# Editing a nanobody against a DUF427 protein

The target is a DUF427 domain-containing protein from Algihabitans albus, and the sequence used may be just one domain of it. The nanobody's site spans several β-strands and neighboring loops.

Target sequence: MAETKQKPRIDVVDLSETLEVLFNGEIITRSSRAKVLFEGSLPARYYVPASDVRLELLRPTATKTHCPWKGEANYFSIEVGGKVAEDAVWSYRNPIPEMTKIAGLLSFYPERVDKLHLV

Starting nanobody (VHH): QVQLVESGGGVVQAGGSLRLSCAASGSSFRIIIMAWYRQAPGNVRRLVAAIHSKDGKTNYEDSVRGRFTISRDNAENTVSLQMNSLKPEDTAIYYCNVIYVYSSDGQLKQSWGQGTQVTVSS

Here is the predicted structure of the unmutated complex.
């Protein structure tokens, strides 16, 4: 939310390494097809194809956010064994045309999962 | 935190060349991606070029493609940017950026250099 009114430059680069996300003892994703999104000086964000994610552990929520430079993000909680990571995952299902390269990919807040790391 | 030291900036005439260098240092880390960004006065910082440590794949901003070359030396944890055919529009503070992990936890981290000025006069 703390972005300036000035349009930030957004760059998306393929990650060669395998990204793994863990929550409550489960591997939520283990993907060799991650992308790194760079947005000015903001923390880098990591996006993975939905097919590399254990979608059965995700619960859609009513939360939506809007970024003028990416579009509308839809959110998911992760639920494992009764433990919930609220709104820990987001996706731009229909991003603005300039951002089609992240369309439908899922990204995770590192602070809302147990680990987000390279394996 | 990984420390970054840039060098090689300066003043050059249009059409000239400069080579920027950035060395990363720290304890028990491994670099994933090294990059150069630049920031002109009144503008946001933006990616100029990036290179993956593992496979050497590169990404370039369109306006520098064919003129700038990013390269890395994994043994020395350094990244360089060879800038040829410089234009006044390339005038900016250039920042080194790395995506890295500590050996102990694999968690992705990011560090920035302090920046080095490049000035291209006509």
């Amino acid at each position: 939310m703390a972005e300036t009114k000035q349009k930030p430059r957004i760059d998306v680069v393929d990650l060669s390494e395998t990204l793994e996300v863990l929550f409550n003892g489960e591997i939520i994703t283990r993907s060799s097809r991650a992308k790194v999104l760079f947005e000015g000086s903001l923390p880098a964000r990591y996006y993975v194809p939905a097919s590399d994610v254990r979608l059965e552990l995700l619960r859609p929520t009513a939360t939506k956010t809007h970024c003028p430079w990416k579009g509308e993000a839809n959110y998911f909680s992760i639920e494992v064994g009764g433990k919930v990571a609220e709104d820990a995952v987001w996706s731009y299902r229909n991003p603005i045309p300039e951002m089609t390269k992240i369309a439908g990919l899922l990204s995770f807040y590192p602070e809302r999962v147990d680990k987000l790391h390279l394996v | 935190q990984v420390q970054l030291v840039e060098s090689g900036g300066g003043v050059v005439q249009a059409g000239g060349s400069l080579r920027l260098s950035c060395a990363a240092s720290g304890s028990s880390f491994r670099i994933i991606i090294m990059a150069w960004y630049r920031q002109a006065p009144g503008n946001v910082r933006r990616l100029v070029a990036a290179i993956h440590s593992k496979d050497g794949k590169t990404n370039y901003e369109d306006s520098v493609r064919g003129r700038f070359t990013i390269s890395r030396d994994n043994a020395e944890n350094t990244v360089s940017l060879q800038m040829n055919s410089l234009k006044p529009e390339d005038t900016a503070i250039y920042y080194c950026n790395v995506i890295y992990v500590y050996s102990s936890d694999g968690q992705l981290k990011q560090s920035w250099g302090q920046g080095t000025q490049v000035t291209v006069s006509s």

All structures and binding effects here were computed rather than measured. Numbering is sequential along each chain and follows no antibody scheme. Each variant was compared with its parent, the best design up to that point.

## N59S

N59, in the binder's CDR2, rested against target V13. With serine there, the variant ranked worse. It could not be placed reliably on the target, but serine may be too short to cover that valine.

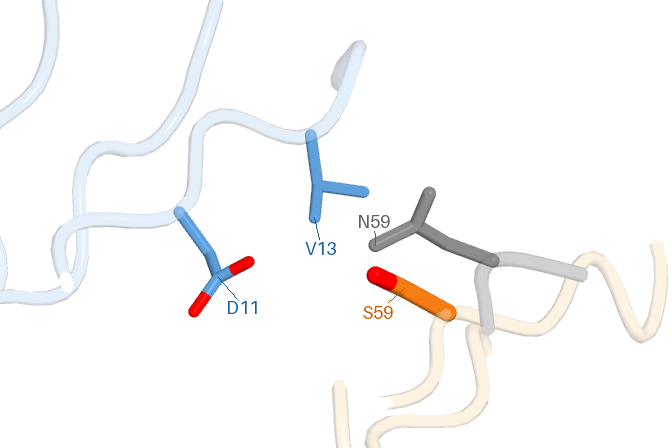
N59S beside target D11 and V13, with the old side chain in gray, the new one in orange and target residues in blue. Dashes in these pictures mark polar contacts in a single prediction; only those that persist from model to model count as bonds in the text.

## L108M

This edit put methionine in place of CDR3 L108, which lay against target Y46 and L118. Predicted binding was essentially unchanged, so the parent stayed. Methionine kept both contacts and reached target L116 and H117, while binder V101 lost touch with target L118. The gains and the loss may have cancelled out.

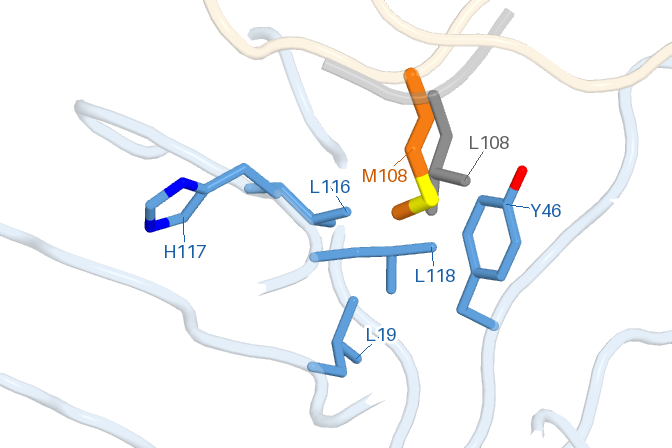
L108M among target L19, Y46, L116, H117 and L118.

## H52W

H52 in CDR2 only grazed target D14, L15 and S16. Replacing it with tryptophan was predicted to impair binding severely. No dependable pose emerged, though the large indole ring plausibly lacked room beside this stretch of the target.

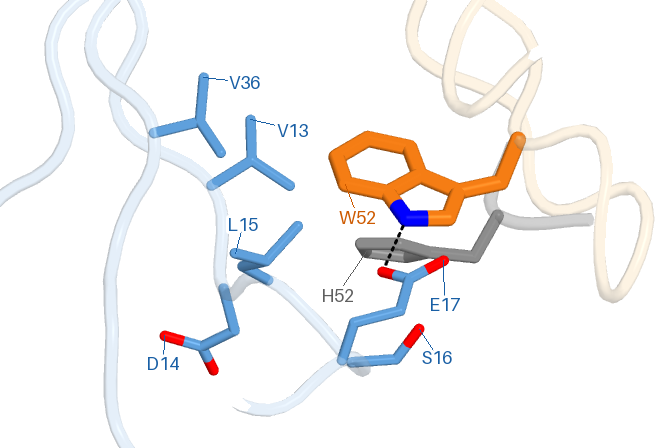
H52W next to target V13 through E17 and V36.

## I99P

Proline replaced CDR3 I99, which packed against target F38. The result was a poorer predicted binder, with an uncertain placement. Proline removes both isoleucine's projecting side chain and a backbone NH, so either the packing or the base of CDR3 may have suffered.

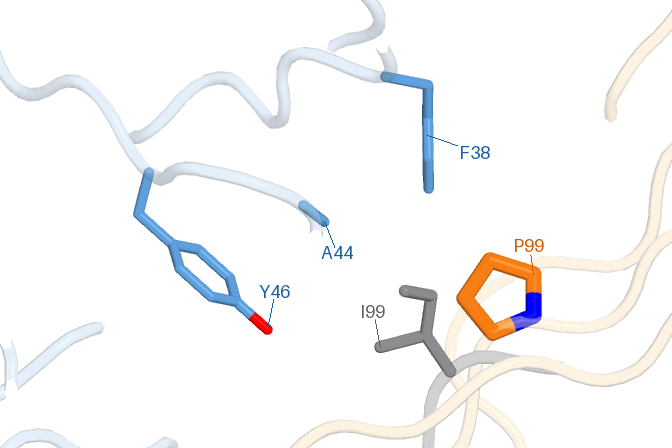
I99P near target F38, A44 and Y46.

## I32L

CDR1 I32, in contact with target E17 and L118, became its isomer leucine. The predicted effect was negative. There was no trustworthy pose to inspect, but since size was conserved, the loss of branching at the β-carbon is a possible cause.

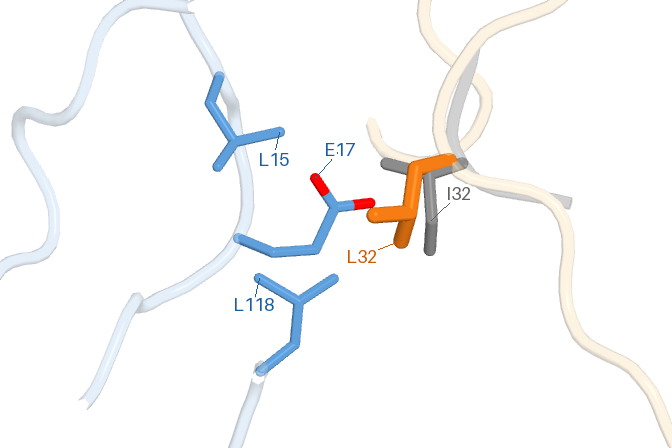
I32L laid onto the parent's pose, with target L15, E17 and L118.

## Q107I

Q107 in CDR3, which brushed target L116 and H117, was changed to isoleucine. This variant ranked far better and became the parent. I107 packed against target K115, whose long aliphatic stem can suit a nonpolar partner. Because β-branched residues favor extended backbones, isoleucine may also have helped align CDR3 with the target's last strand.

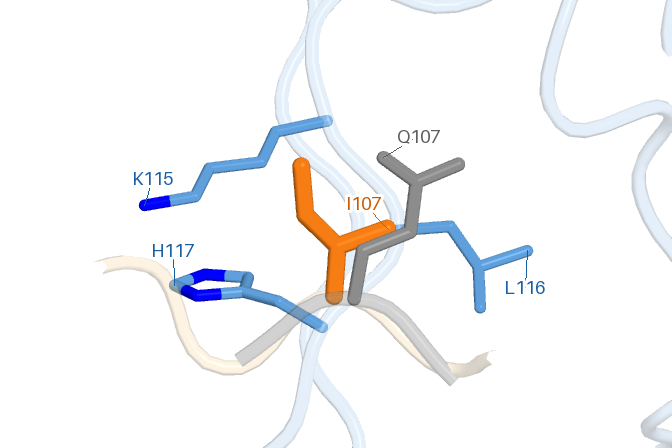
Q107I alongside target K115, L116 and H117.

## I107L

The binder's new I107, lying against target K115, was swapped for leucine. The edit was predicted to destabilize the complex greatly. Leucine still touched that lysine, and binder V44 gained a contact with target Q6, so the contacts do not explain the drop. The result suggests that isoleucine's shape mattered beyond its hydrophobicity.

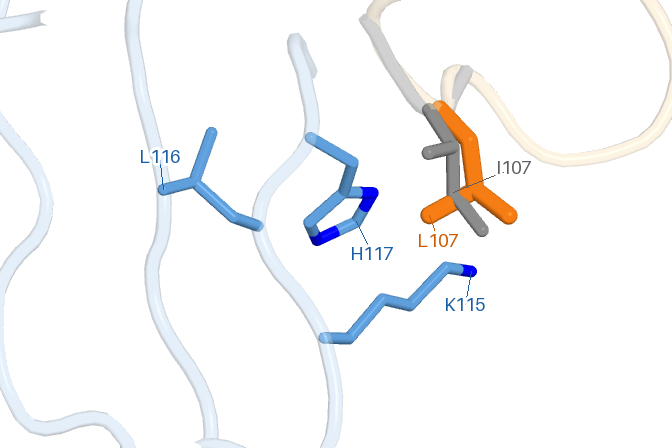
I107L with target K115, L116 and H117.

## D55L/I99M

In this parent, CDR2 D55 made only faint contact with target S16, while binder I99 sat against target F38. Changing them to leucine and methionine gave a much poorer predicted binder, without a reliable pose. Losing a polar partner for the serine, or placing a more flexible chain on the aromatic ring, could have been responsible.

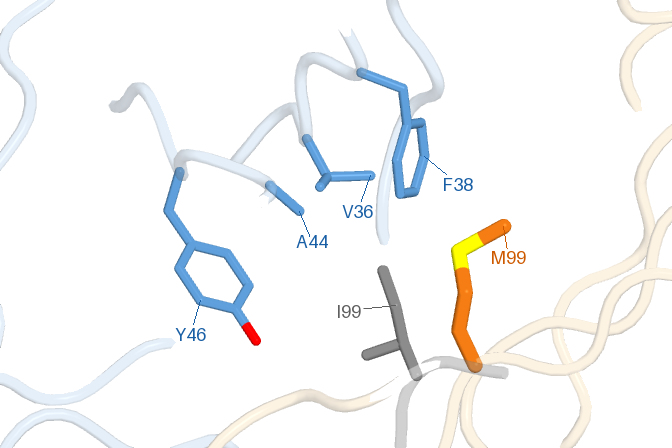
The I99M edit near target V36, F38, A44 and Y46.

## G106K

Lysine replaced CDR3 G106, whose backbone hydrogen-bonded to the backbone of target L118. The edit was predicted to improve binding and was carried forward.

K106 kept that bond and also packed against the leucine. Elsewhere, binder L108 gained a backbone-to-backbone hydrogen bond with target L116, binder L47 reached target F38, and binder D55 hydrogen-bonded to target S16. Replacing flexible glycine probably steadied the strand-like pairing, and no salt bridge appeared to suggest a role for the charge.

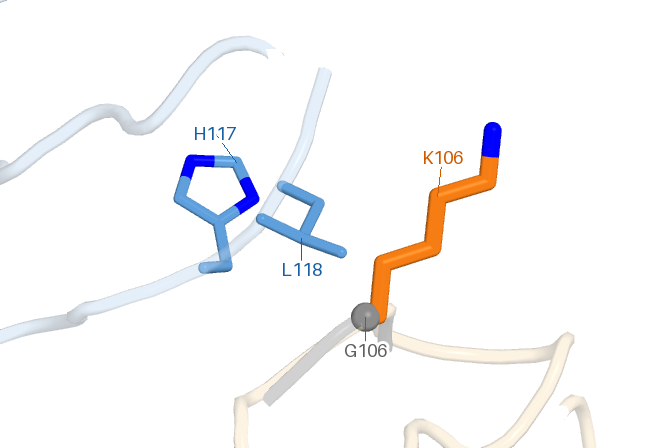
G106K beside target H117 and L118.

## H52Q

Binder H52, by now touching target V13 and hydrogen-bonding to the backbone of target D14, became glutamine. The predicted effect was positive, making this the next parent. Q52 hydrogen-bonded to the target backbone at D14 and S16 and to the S16 side chain, and it packed against target L15 and S16. A slim amide that both donates and accepts hydrogen bonds seems to suit this spot better than histidine or bulky tryptophan.

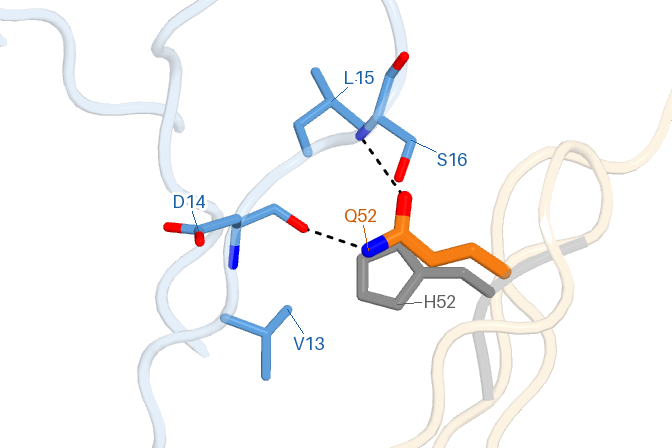
H52Q along target V13, D14, L15 and S16.

## R30Y/I33V

Two CDR1 residues changed together: R30, which formed a salt bridge with target E17, became tyrosine, and I33, which leaned on target F38, became valine. The variant ranked worse. Y30 found no lasting partner, and V33 only skimmed target L15 and F38. Either the lost charge pair or the thinner packing could account for the result.

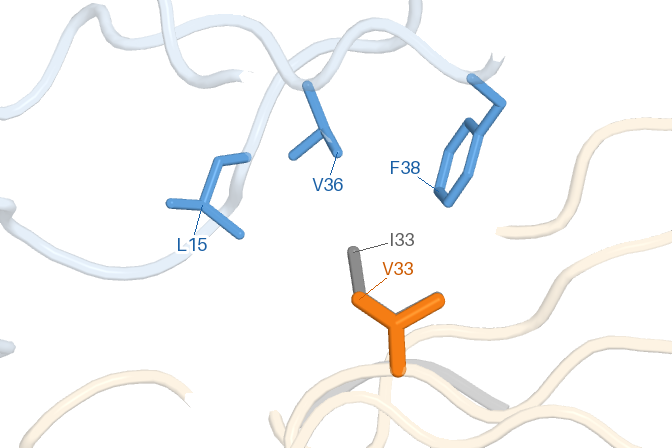
The I33V edit near target L15, V36 and F38.

## I33Y

Binder I33, still against target F38 in the parent, was next changed on its own to tyrosine. This was predicted to impair binding. The ring kept that contact and added target V13, so the contacts offer no clear explanation. Its bulk or its hydroxyl may have fitted poorly.

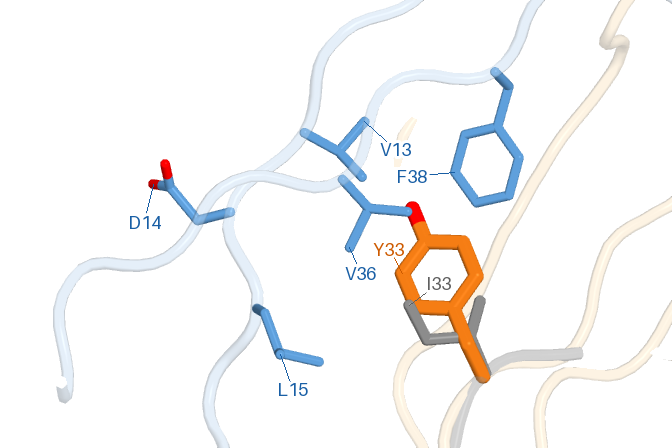
I33Y with target V13, D14, L15, V36 and F38.

## L108I

Isoleucine replaced binder L108, which packed against target Y46, L116 and L118 and shared a backbone hydrogen bond with L116. The change was predicted to destabilize the complex. I108 kept the packing partners but lost the hydrogen bond, and binder K106 stopped packing against target L118. Here β-branching may have disturbed the pairing, which fits with unbranched methionine being tolerated earlier.

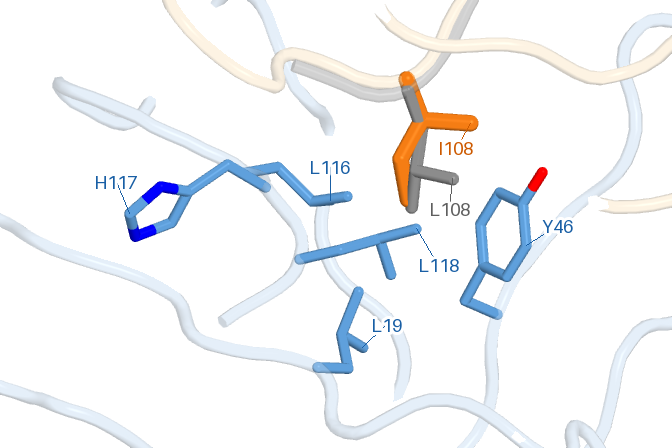
L108I among target L19, Y46, L116, H117 and L118.

## I32V/M34P

In CDR1, valine replaced I32, which touched target E17 and L118, and proline replaced M34, which had no persistent target contact. The pair ranked better and was kept. V32 touched only target L118, and P34 made no steady contact either, leaving the gain unexplained by contacts. Valine retains the β-branch that leucine lacked, and proline might restrain CDR1, but neither edit was tested alone.

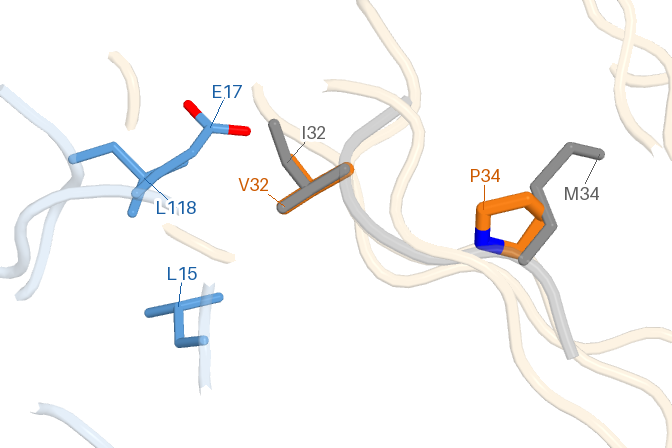
I32V/M34P with target L15, E17 and L118.

## I99T

Binder I99, resting on target F38, was changed to threonine. That made a poorer predicted binder. T99 only lightly touched target F38 and Y46, and binder L47 lost its contact with F38, although binder V44 gained a backbone hydrogen bond to target Q6. A smaller, polar side chain probably covered the aromatic patch less well.

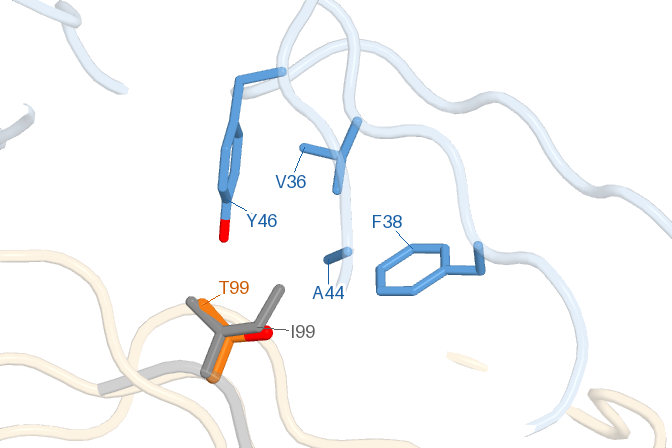
I99T near target V36, F38, A44 and Y46.

## The resulting design and what the target favors

The best design carried I32V/M34P/H52Q/G106K/Q107I. It ranked far better than the starting nanobody, and its interface was predicted with confidence.

Final sequence: QVQLVESGGGVVQAGGSLRLSCAASGSSFRIVIPAWYRQAPGNVRRLVAAIQSKDGKTNYEDSVRGRFTISRDNAENTVSLQMNSLKPEDTAIYYCNVIYVYSSDKILKQSWGQGTQVTVSS

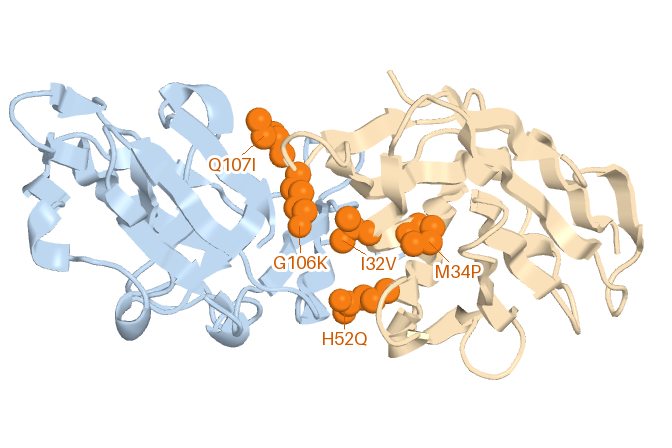
The whole final complex, with the target in pale blue, the binder in pale orange and side chains that differ from the start as orange spheres.

The predictions favor a CDR3 that pairs its backbone with target K115 through L118. On the binder, that means lysine over glycine at 106, isoleucine at 107 and leucine at 108, where methionine was also tolerated. Around target F38, they favor nonpolar cover from binder I33 and I99, supported by framework L47.

Along target V13 through E17, the preferred binder residues are polar: glutamine at 52 and asparagine over serine at 59. Binder R30 and D55 look worth keeping, though each was edited only in combination. Likewise, V32 and P34 are supported only as a pair.

The predictions argue against tryptophan at 52, tyrosine at 33, and proline or threonine at 99. They also discourage treating leucine and isoleucine as interchangeable, since that swap ranked worse at 32 and 108 and far worse at 107.